# Mutating a nanobody against a cyanobacterial protein phosphatase

The starting design is a nanobody that rests all three CDR loops on a largely helical surface of a protein phosphatase from Cyanophyceae.

Target: MLKHIQAVFRPSHSSKRTDRQGAIASLALDWILPQQLAVGPLPNPQNYSSLHQAGIQSVVSLCAPSEGIIPADIPQQFDHARFILPDSSYIFGLDPRQLRHIVHHIHTRIQRGQAVYVHCLAGVERSPTVCASYLCLHQGLDLWEAVAVVTRQHPIAMLTESQFRAIRTLMHNELASPSVSPSL

Starting nanobody: EVQLQASGGGFVQPGGSLRLSCAASGYTISTSAIGWFRQAPGKEREFVSAIRNLFEVETYYADSVKGRFTISRDNSKNTVYLQMNSLRAEDTATYYCAPVWLFNRNGFVGDSDYWGQGTQVTVSS

Co-folded model of the target and the binder:
């Protein structure tokens, strides 16, 4: 007999669970920019309510669905977009143009007054890289300042050399602006 | 198409003061670093001042204007201001504002996609 989905999705079950000495689990998000941009790990059914409580209105997923399943309610309840970025263990590098596109998507939501949550699987590499890129393009930080802010607000952040290079290339490509510093 | 429009220019004598305003509709100025630039006829555009507001307000000035100009932001009016005091003839230029990013630690670059027409400041006796 085919198992019915209702046994898996019983709404009367308590969402309470413990992951440390009896504490109720919550999504560990960190604010890079207060009330505008937050970073963290993959949300799950037991903790995604933290997104609402934090005032998040837009969710940006950077991991593939095969890396982890997000609650089906996220696309239904939030402005949700997915941009699959390579993790550090794969052979191809991060495309600076895709990085620019993701940052533009985020900025559009922040311009509308939405708070944005950017996540990958663990919140260590890909989502911090996107946040650092946003700080460079829209908050006027150089790359070292941006990484310092991200690391201070989100201490587990650890950008790879490939990710660092992608941001540097992104910023170099923006030099085509006509307001470039004086020659010589 | 969104542009950051500078206004408040005019004619003023040396030693006088003006306050410029940078405003936009359809762009929330508080979400970005904003800069002022100026261009005199026949000269290259030059950086004047910038403001960032991450956790605290940070302001930057070209050496030629330090101590005379003050940049500020009023988020409730969605406006950035440039207070210009002790004006000199060499401050005569068209003034523009735009979102900025930092090319290196010594250079802000304005996003020309957001330039408006600018505002003329003329300092003469």
């Amino acid at each position: 007999m085919l198992k019915h989905i209702q046994a898996v999705f019983r709404p009367s079950h308590s969402s309470k669970r413990t992951d440390r000495q009896g504490a109720i689990a919550s999504l560990a998000l960190d604010w890079i920019l207060p009330q505008q941009l937050a970073v963290g790990p993959l949300p799950n059914p037991q903790n995604y309510s933290s997104l609402h409580q934090a005032g998040i209105q837009s969710v940006v997923s950077l991991c593939a669905p095969s890396e982890g399943i997000i609650p089906a309610d996220i696309p239904q309840q939030f402005d949700h977009a997915r941009f699959i970025l390579p993790d550090s263990s794969y052979i191809f590098g991060l495309d600076p143009r895709q990085l620019r596109h993701i940052v533009h998507h985020i900025h559009t939501r922040i311009q509308r007054g939405q708070a944005v949550y950017v996540h990958c699987l663990a919140g260590v590499e890909r989502s911090p890289t996107v946040c650092a890129s946003y700080l460079c393009l829209h908050q006027g930080l150089d790359l070292w300042e941006a990484v310092a802010v991200v690391t201070r607000q989100h201490p587990i952040a650890m950008l790879t050399e490939s990710q660092f290079r992608a941001i540097r290339t992104l910023m170099h490509n923006e030099l085509a602006s006509p307001s470039v510093s004086p020659s010589l | 198409e969104v542009q950051l429009q500078a206004s408040g220019g005019g004619f003023v004598q040396p030693g006088g003061s003006l306050r410029l305003s940078c405003a936009a509709s359809g762009y929330t100025i508080s979400t970005s670093a904003i800069g002022w630039f100026r261009q005199a006829p026949g000269k290259e555009r030059e950086f004047v001042s910038a403001i960032r507001n991450l956790f605290e307000v940070e302001t930057y000035y070209a050496d030629s204007v330090k101590g005379r100009f003050t940049i500020s932001r009023d988020n409730s009016k969605n406006t950035v201001y440039l207070q210009m005091n002790s004006l000199r003839a060499e401050d005569t230029a068209t003034y523009y504002c735009a979102p900025v990013w930092l090319f290196n630690r010594n250079g802000f670059v304005g996003d020309s996609d957001y330039w408006g027409q600018g505002t003329q400041v003329t300092v003469s006796s």

Numbering runs sequentially along each chain, without an antibody scheme. In CDR1, Y27, T28 and T31 hydrogen bond to the target helix bearing H107 and Q111, while A33 pairs backbones with target H138. In CDR2, R52 forms a salt bridge with target E145, and L54 and F55 cover target L33, L141 and V149. In CDR3, W101, L102 and F103 lie against target D142, M171, E174 and L175.

Every structure and binding effect here is computed, not measured.

## N53→Y

Problem: What does N53→Y do in CDR2?

Solution: The mutant ranks far worse than the start. Binder N53 only grazes target Q139, and with tyrosine the nanobody cannot be placed reliably. So faint a contact does not explain the loss.

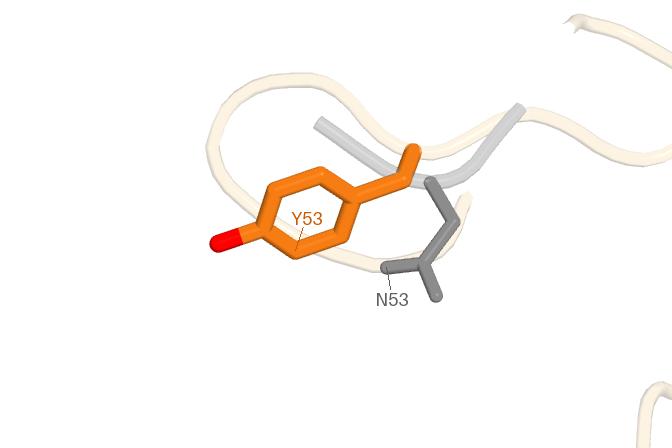
N53→Y, old side chain gray and new orange; target residues, blue elsewhere, are too distant to appear. In every panel, a dashed line is a polar contact in that particular model; a bond that most other predictions lack is treated as absent in the text.

## G26→R + S30→P + S32→Y + G107→A

Problem: How does G26→R + S30→P + S32→Y + G107→A fare?

Solution: Predicted binding is far weaker, with no dependable pose. Binder G26 and S32 originally brush the target, while S30 and G107 lack steady contacts. Replacing glycines and adding proline might distort the loops, but no mutation is isolated.

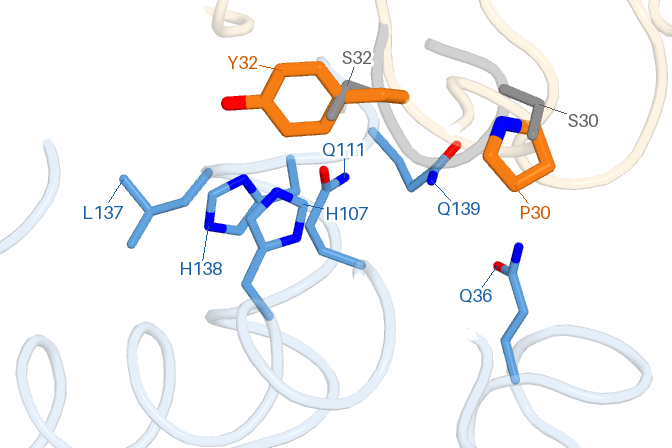
S32→Y + S30→P on the earlier pose, with target H107, Q111, H138 and Q139.

## A33→L

Problem: What follows from A33→L in CDR1?

Solution: It comes out far behind in the prediction. Alanine sits against target Q139 while its backbone bonds to target H138. The mutant's placement is uncertain; leucine may be too bulky for that close approach.

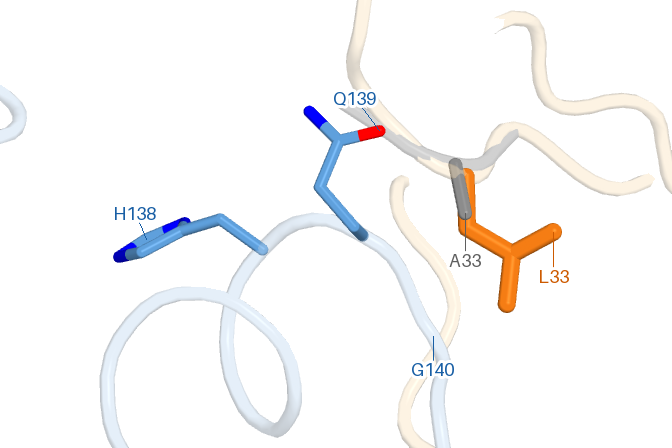
A33→L on the earlier pose, beside target H138, Q139 and G140.

## S32→R

Problem: How does S32→R, one position earlier, compare?

Solution: Predicted affinity is much lower, and no clear pose emerges. Serine lightly touches target H107, Q111, H138 and Q139, suggesting a space too confined for a long, charged side chain.

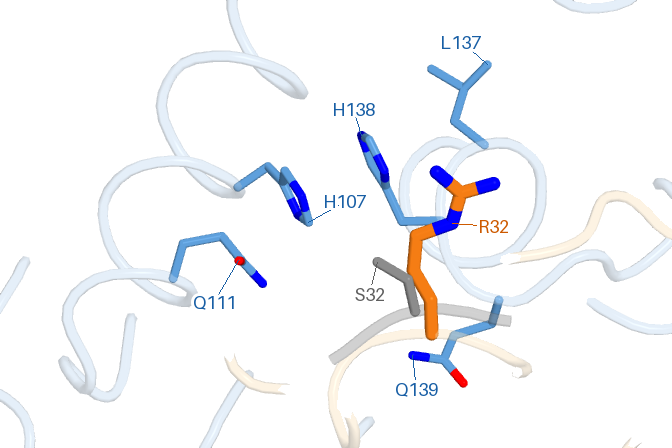
S32→R among target H107, Q111, H138 and Q139.

## F108→H

Problem: What does exchanging rings with F108→H do in CDR3?

Solution: It is predicted to be strongly deleterious. Phenylalanine just reaches target G140, and the mutant has no trustworthy pose. The more polar ring might support the loop less well, though the contacts cannot establish this.

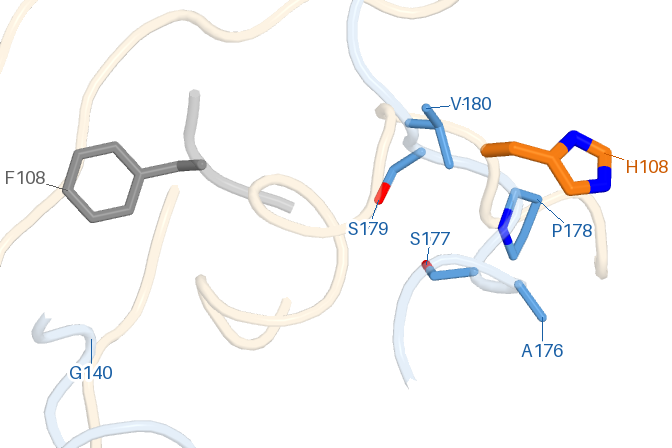
F108→H on the earlier pose, near target G140 and S179.

## T28→D + R52→K + W101→V + G110→S

Problem: Where does T28→D + R52→K + W101→V + G110→S rank?

Solution: It ranks far worse, with its position unresolved. Binder G110 hardly meets the target, but the other mutations put at risk hydrogen bonds to target Q111, the E145 salt bridge and packing against M171. Any could contribute.

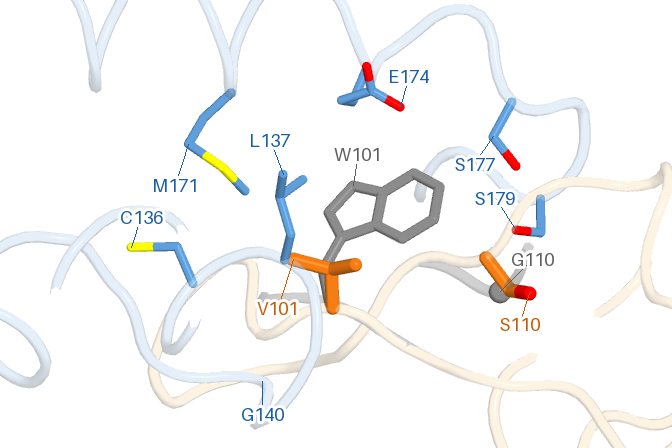
W101→V + G110→S on the earlier pose, with target M171, E174 and S179.

## L54→M + L102→Q + F103→I + R105→K

Problem: What is the effect of L54→M + L102→Q + F103→I + R105→K?

Solution: Predicted binding is much weaker, so the start remains the best design so far. Binder L54, L102 and F103 originally press against target L141, D142 and L175 respectively, while R105 has no steady partner. That packing may suffer, but no reliable pose shows how.

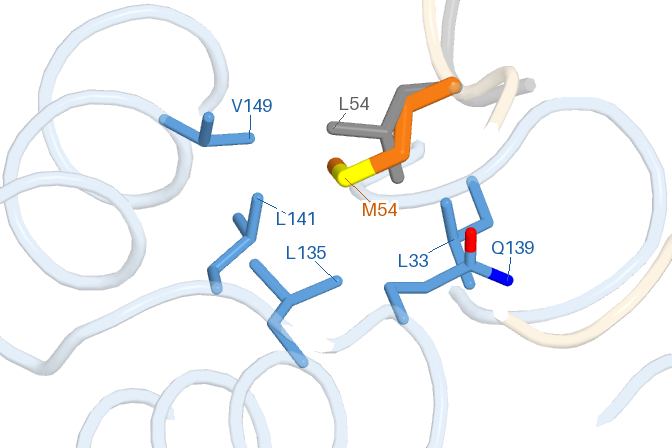
L54→M beside target L33, Q139, L141 and V149.

## W101→F

Problem: How does the smaller aromatic of W101→F perform in CDR3?

Solution: It ranks better and is carried forward. Phenylalanine keeps tryptophan's contacts with target M171 and E174 and adds L175. The pose shifts, and binder R52 stops packing against target G140. The compact ring probably fits this helix more easily.

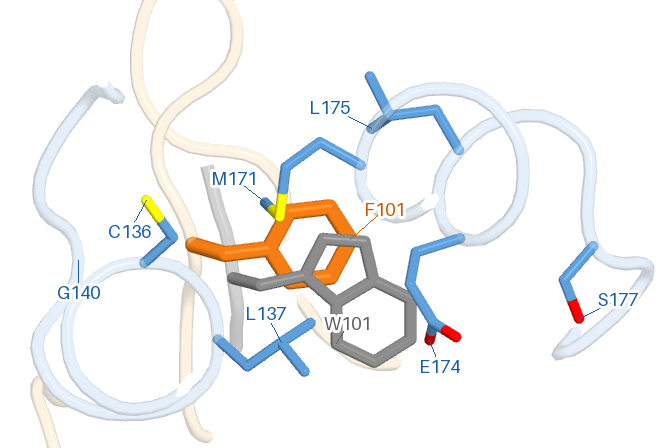
W101→F with target M171, E174 and L175.

## D111→L

Problem: With F101 in place, what does D111→L do in CDR3?

Solution: It is predicted to be neutral and is not kept. A glancing contact with target S179 gives way to similarly light ones with L137, H138 and E174. Binder Y96 gains target P182 while binder F101 loses target L175, perhaps an even trade.

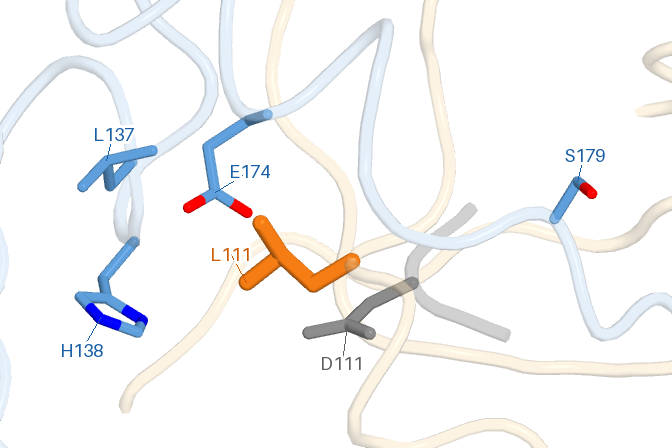
D111→L near target L137, H138, E174 and S179.

## Y27→W + T28→N + S112→R + D113→Y

Problem: How does Y27→W + T28→N + S112→R + D113→Y compare?

Solution: The prediction puts it far behind the best design so far, without a settled pose. Binder Y27 and T28 previously engage target Q111, and binder S112 and D113 engage target S179. Larger side chains may crowd either polar site.

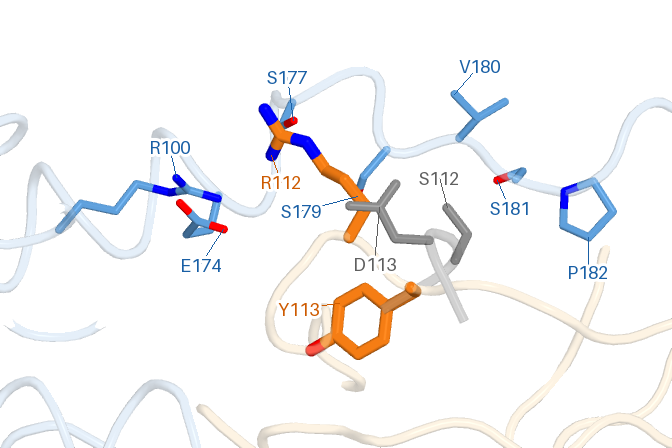
S112→R + D113→Y on the earlier pose, around target S179, V180 and P182.

## S32→N + A33→K + R52→K + D113→Y

Problem: What happens with S32→N + A33→K + R52→K + D113→Y?

Solution: Predicted affinity is far lower, and the binding mode is unclear. Lysine may obstruct binder position 33's backbone bond to target H138, as suspected for leucine. Contacts with target E145 and S179 are also at stake, so the cause stays open.

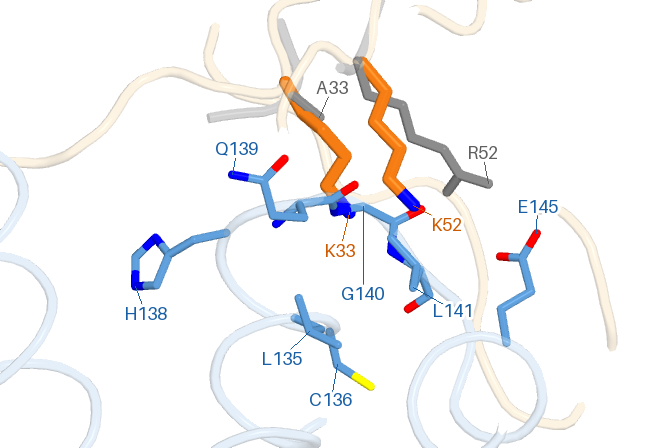
A33→K + R52→K on the earlier pose, with target H138, G140 and E145.

## I29→V + I34→M + F103→P

Problem: Where does I29→V + I34→M + F103→P rank?

Solution: It ranks far better and becomes the best design so far. Neither CDR1 position steadily contacts the target, before or after. In CDR3, phenylalanine lies against target H172 and L175, whereas proline meets M171 and L175. Binder R52 also regains its packing against target G140. Proline may stiffen the loop favorably, and the others may adjust internal packing, but their contributions cannot be separated.

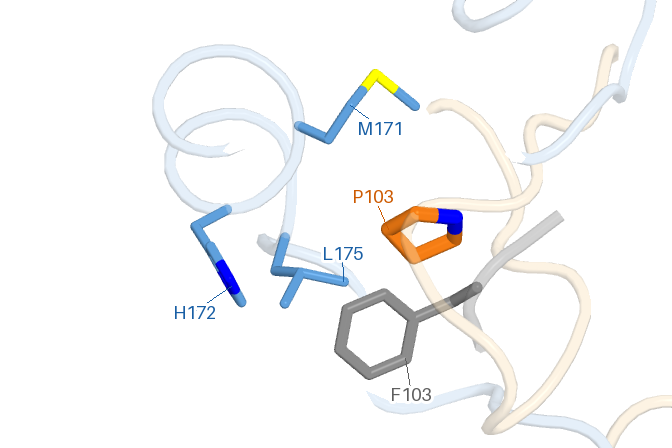
F103→P beside target M171, H172 and L175.

## R52→I

Problem: What does R52→I do in CDR2?

Solution: The mutation is predicted to be highly deleterious, leaving no credible pose. Arginine bonds to the backbone of target G140 and pairs with target E145. Isoleucine's side chain can do neither, which likely explains the loss.

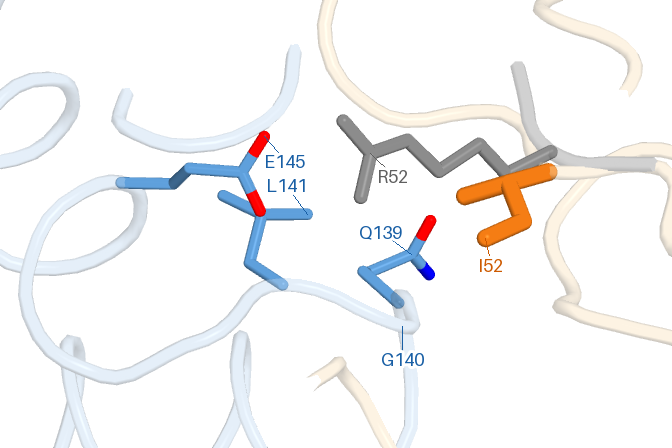
R52→I on the earlier pose, with target G140, L141 and E145.

## N104→W

Problem: How does N104→W fare in CDR3?

Solution: It comes out far behind in the prediction. Asparagine has no steady partner; tryptophan reaches target P182, and the pose shifts. Contacts form with target Q36, Q139 and V180, but binder F101 leaves target L137 and M171, and binder R52 loses packing against target G140. The lost contacts seem to matter more than the new ones.

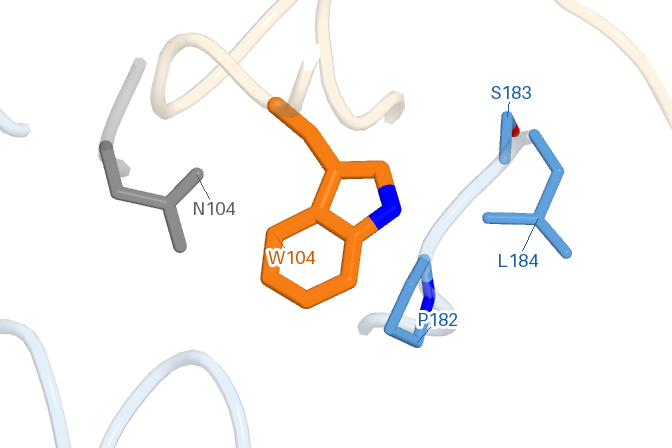
N104→W, the old binder laid onto the new pose, near target P182, S183 and L184.

## D111→L with V29, M34 and P103

Problem: What does D111→L do in this newer background?

Solution: Predicted affinity is again about unchanged, and aspartate stays. It has no steady contact here, while leucine rests against target E174. A nonpolar group beside glutamate presumably offers little.

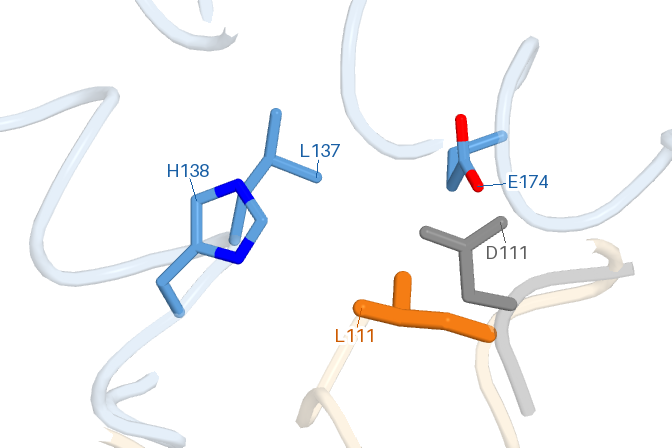
D111→L with target L137, H138 and E174.

## F55→Y + L102→F + F108→Y + D113→T

Problem: What is the effect of F55→Y + L102→F + F108→Y + D113→T?

Solution: Predicted binding is stronger, and all four mutations are carried forward. As the pose shifts, binder residue 102 moves from target L141 and D142 into the mostly nonpolar patch of C136, L137, M171, E174 and L175. Binder Y55 keeps target V149, trades Q153 for P34 and hydrogen bonds to the backbone of I32. Binder Y108 adds a hydrogen bond to the backbone of target G140, while binder position 113 loses a faint contact with target R100.

Elsewhere, binder S32 bonds to target H107, binder P103 meets target L141, and binder F101 gives up target M171 while pairing backbones with G140. The tyrosines plausibly help by adding hydroxyls while keeping their rings, but no mutation is tested alone.

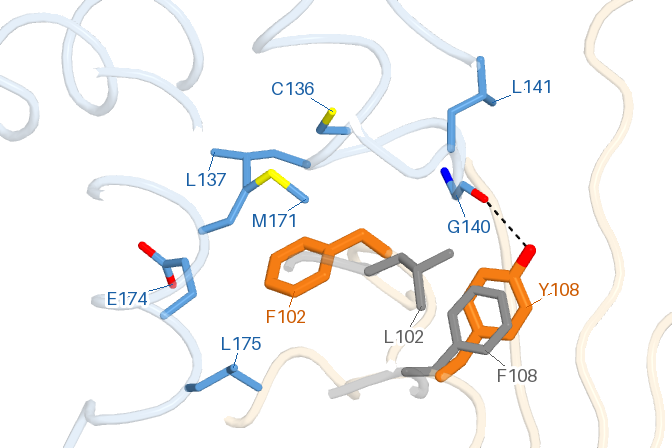
L102→F + F108→Y with target L137, G140, M171 and L175.

## F102→R

Problem: What follows from F102→R in CDR3?

Solution: The mutant ranks about the same and is not adopted. Arginine leaves the nonpolar patch for a salt bridge with target E145. Binder S32 and F101 lose their new hydrogen bonds, but F101 returns to target M171, and binder P103 moves from target L141 back to L175. These exchanges may compensate for one another.

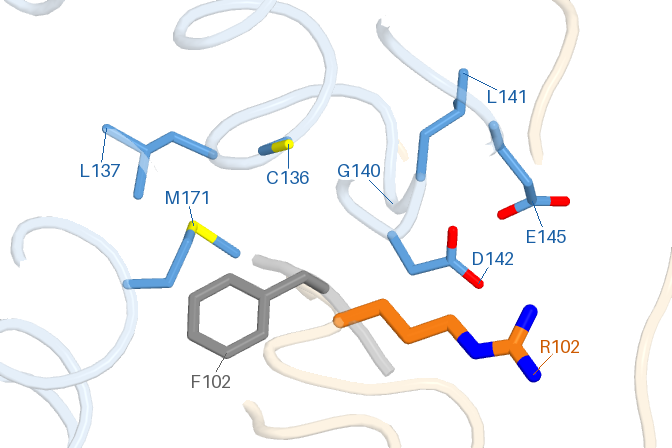
F102→R with target L137, D142, E145 and M171.

## What this target wants from a binder

The best design overall carries I29→V + I34→M + F55→Y + W101→F + L102→F + F103→P + F108→Y + D113→T. It ranks far better than the start, and its interface is predicted with confidence.

Final nanobody: EVQLQASGGGFVQPGGSLRLSCAASGYTVSTSAMGWFRQAPGKEREFVSAIRNLYEVETYYADSVKGRFTISRDNSKNTVYLQMNSLRAEDTATYYCAPVFFPNRNGYVGDSTYWGQGTQVTVSS

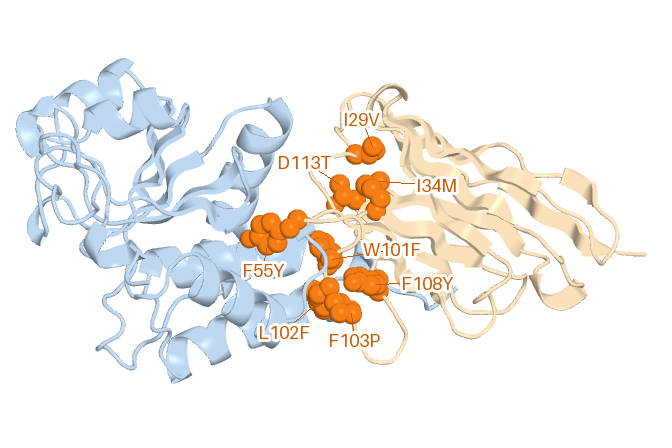
The final complex, target pale blue and binder pale orange, with mutated side chains as orange spheres.

The predictions favor a polar anchor: binder Y27, T28 and T31 along target H107 and Q111, small residues at binder 32 and 33, and binder R52 reaching target G140 and E145.

They also favor nonpolar cover, with binder L54 over target L33 and L141, and CDR3 over target L137, M171 and L175. On the binder, phenylalanine is preferred to tryptophan at 101, while 102 accepts phenylalanine or arginine. Proline at 103 and tyrosines at 55 and 108 are supported only as parts of combinations.

The predictions argue against bulk at binder 32 and 33, isoleucine at 52, tyrosine at 53, tryptophan at 104 and histidine at 108, even where the original residue scarcely reaches the target.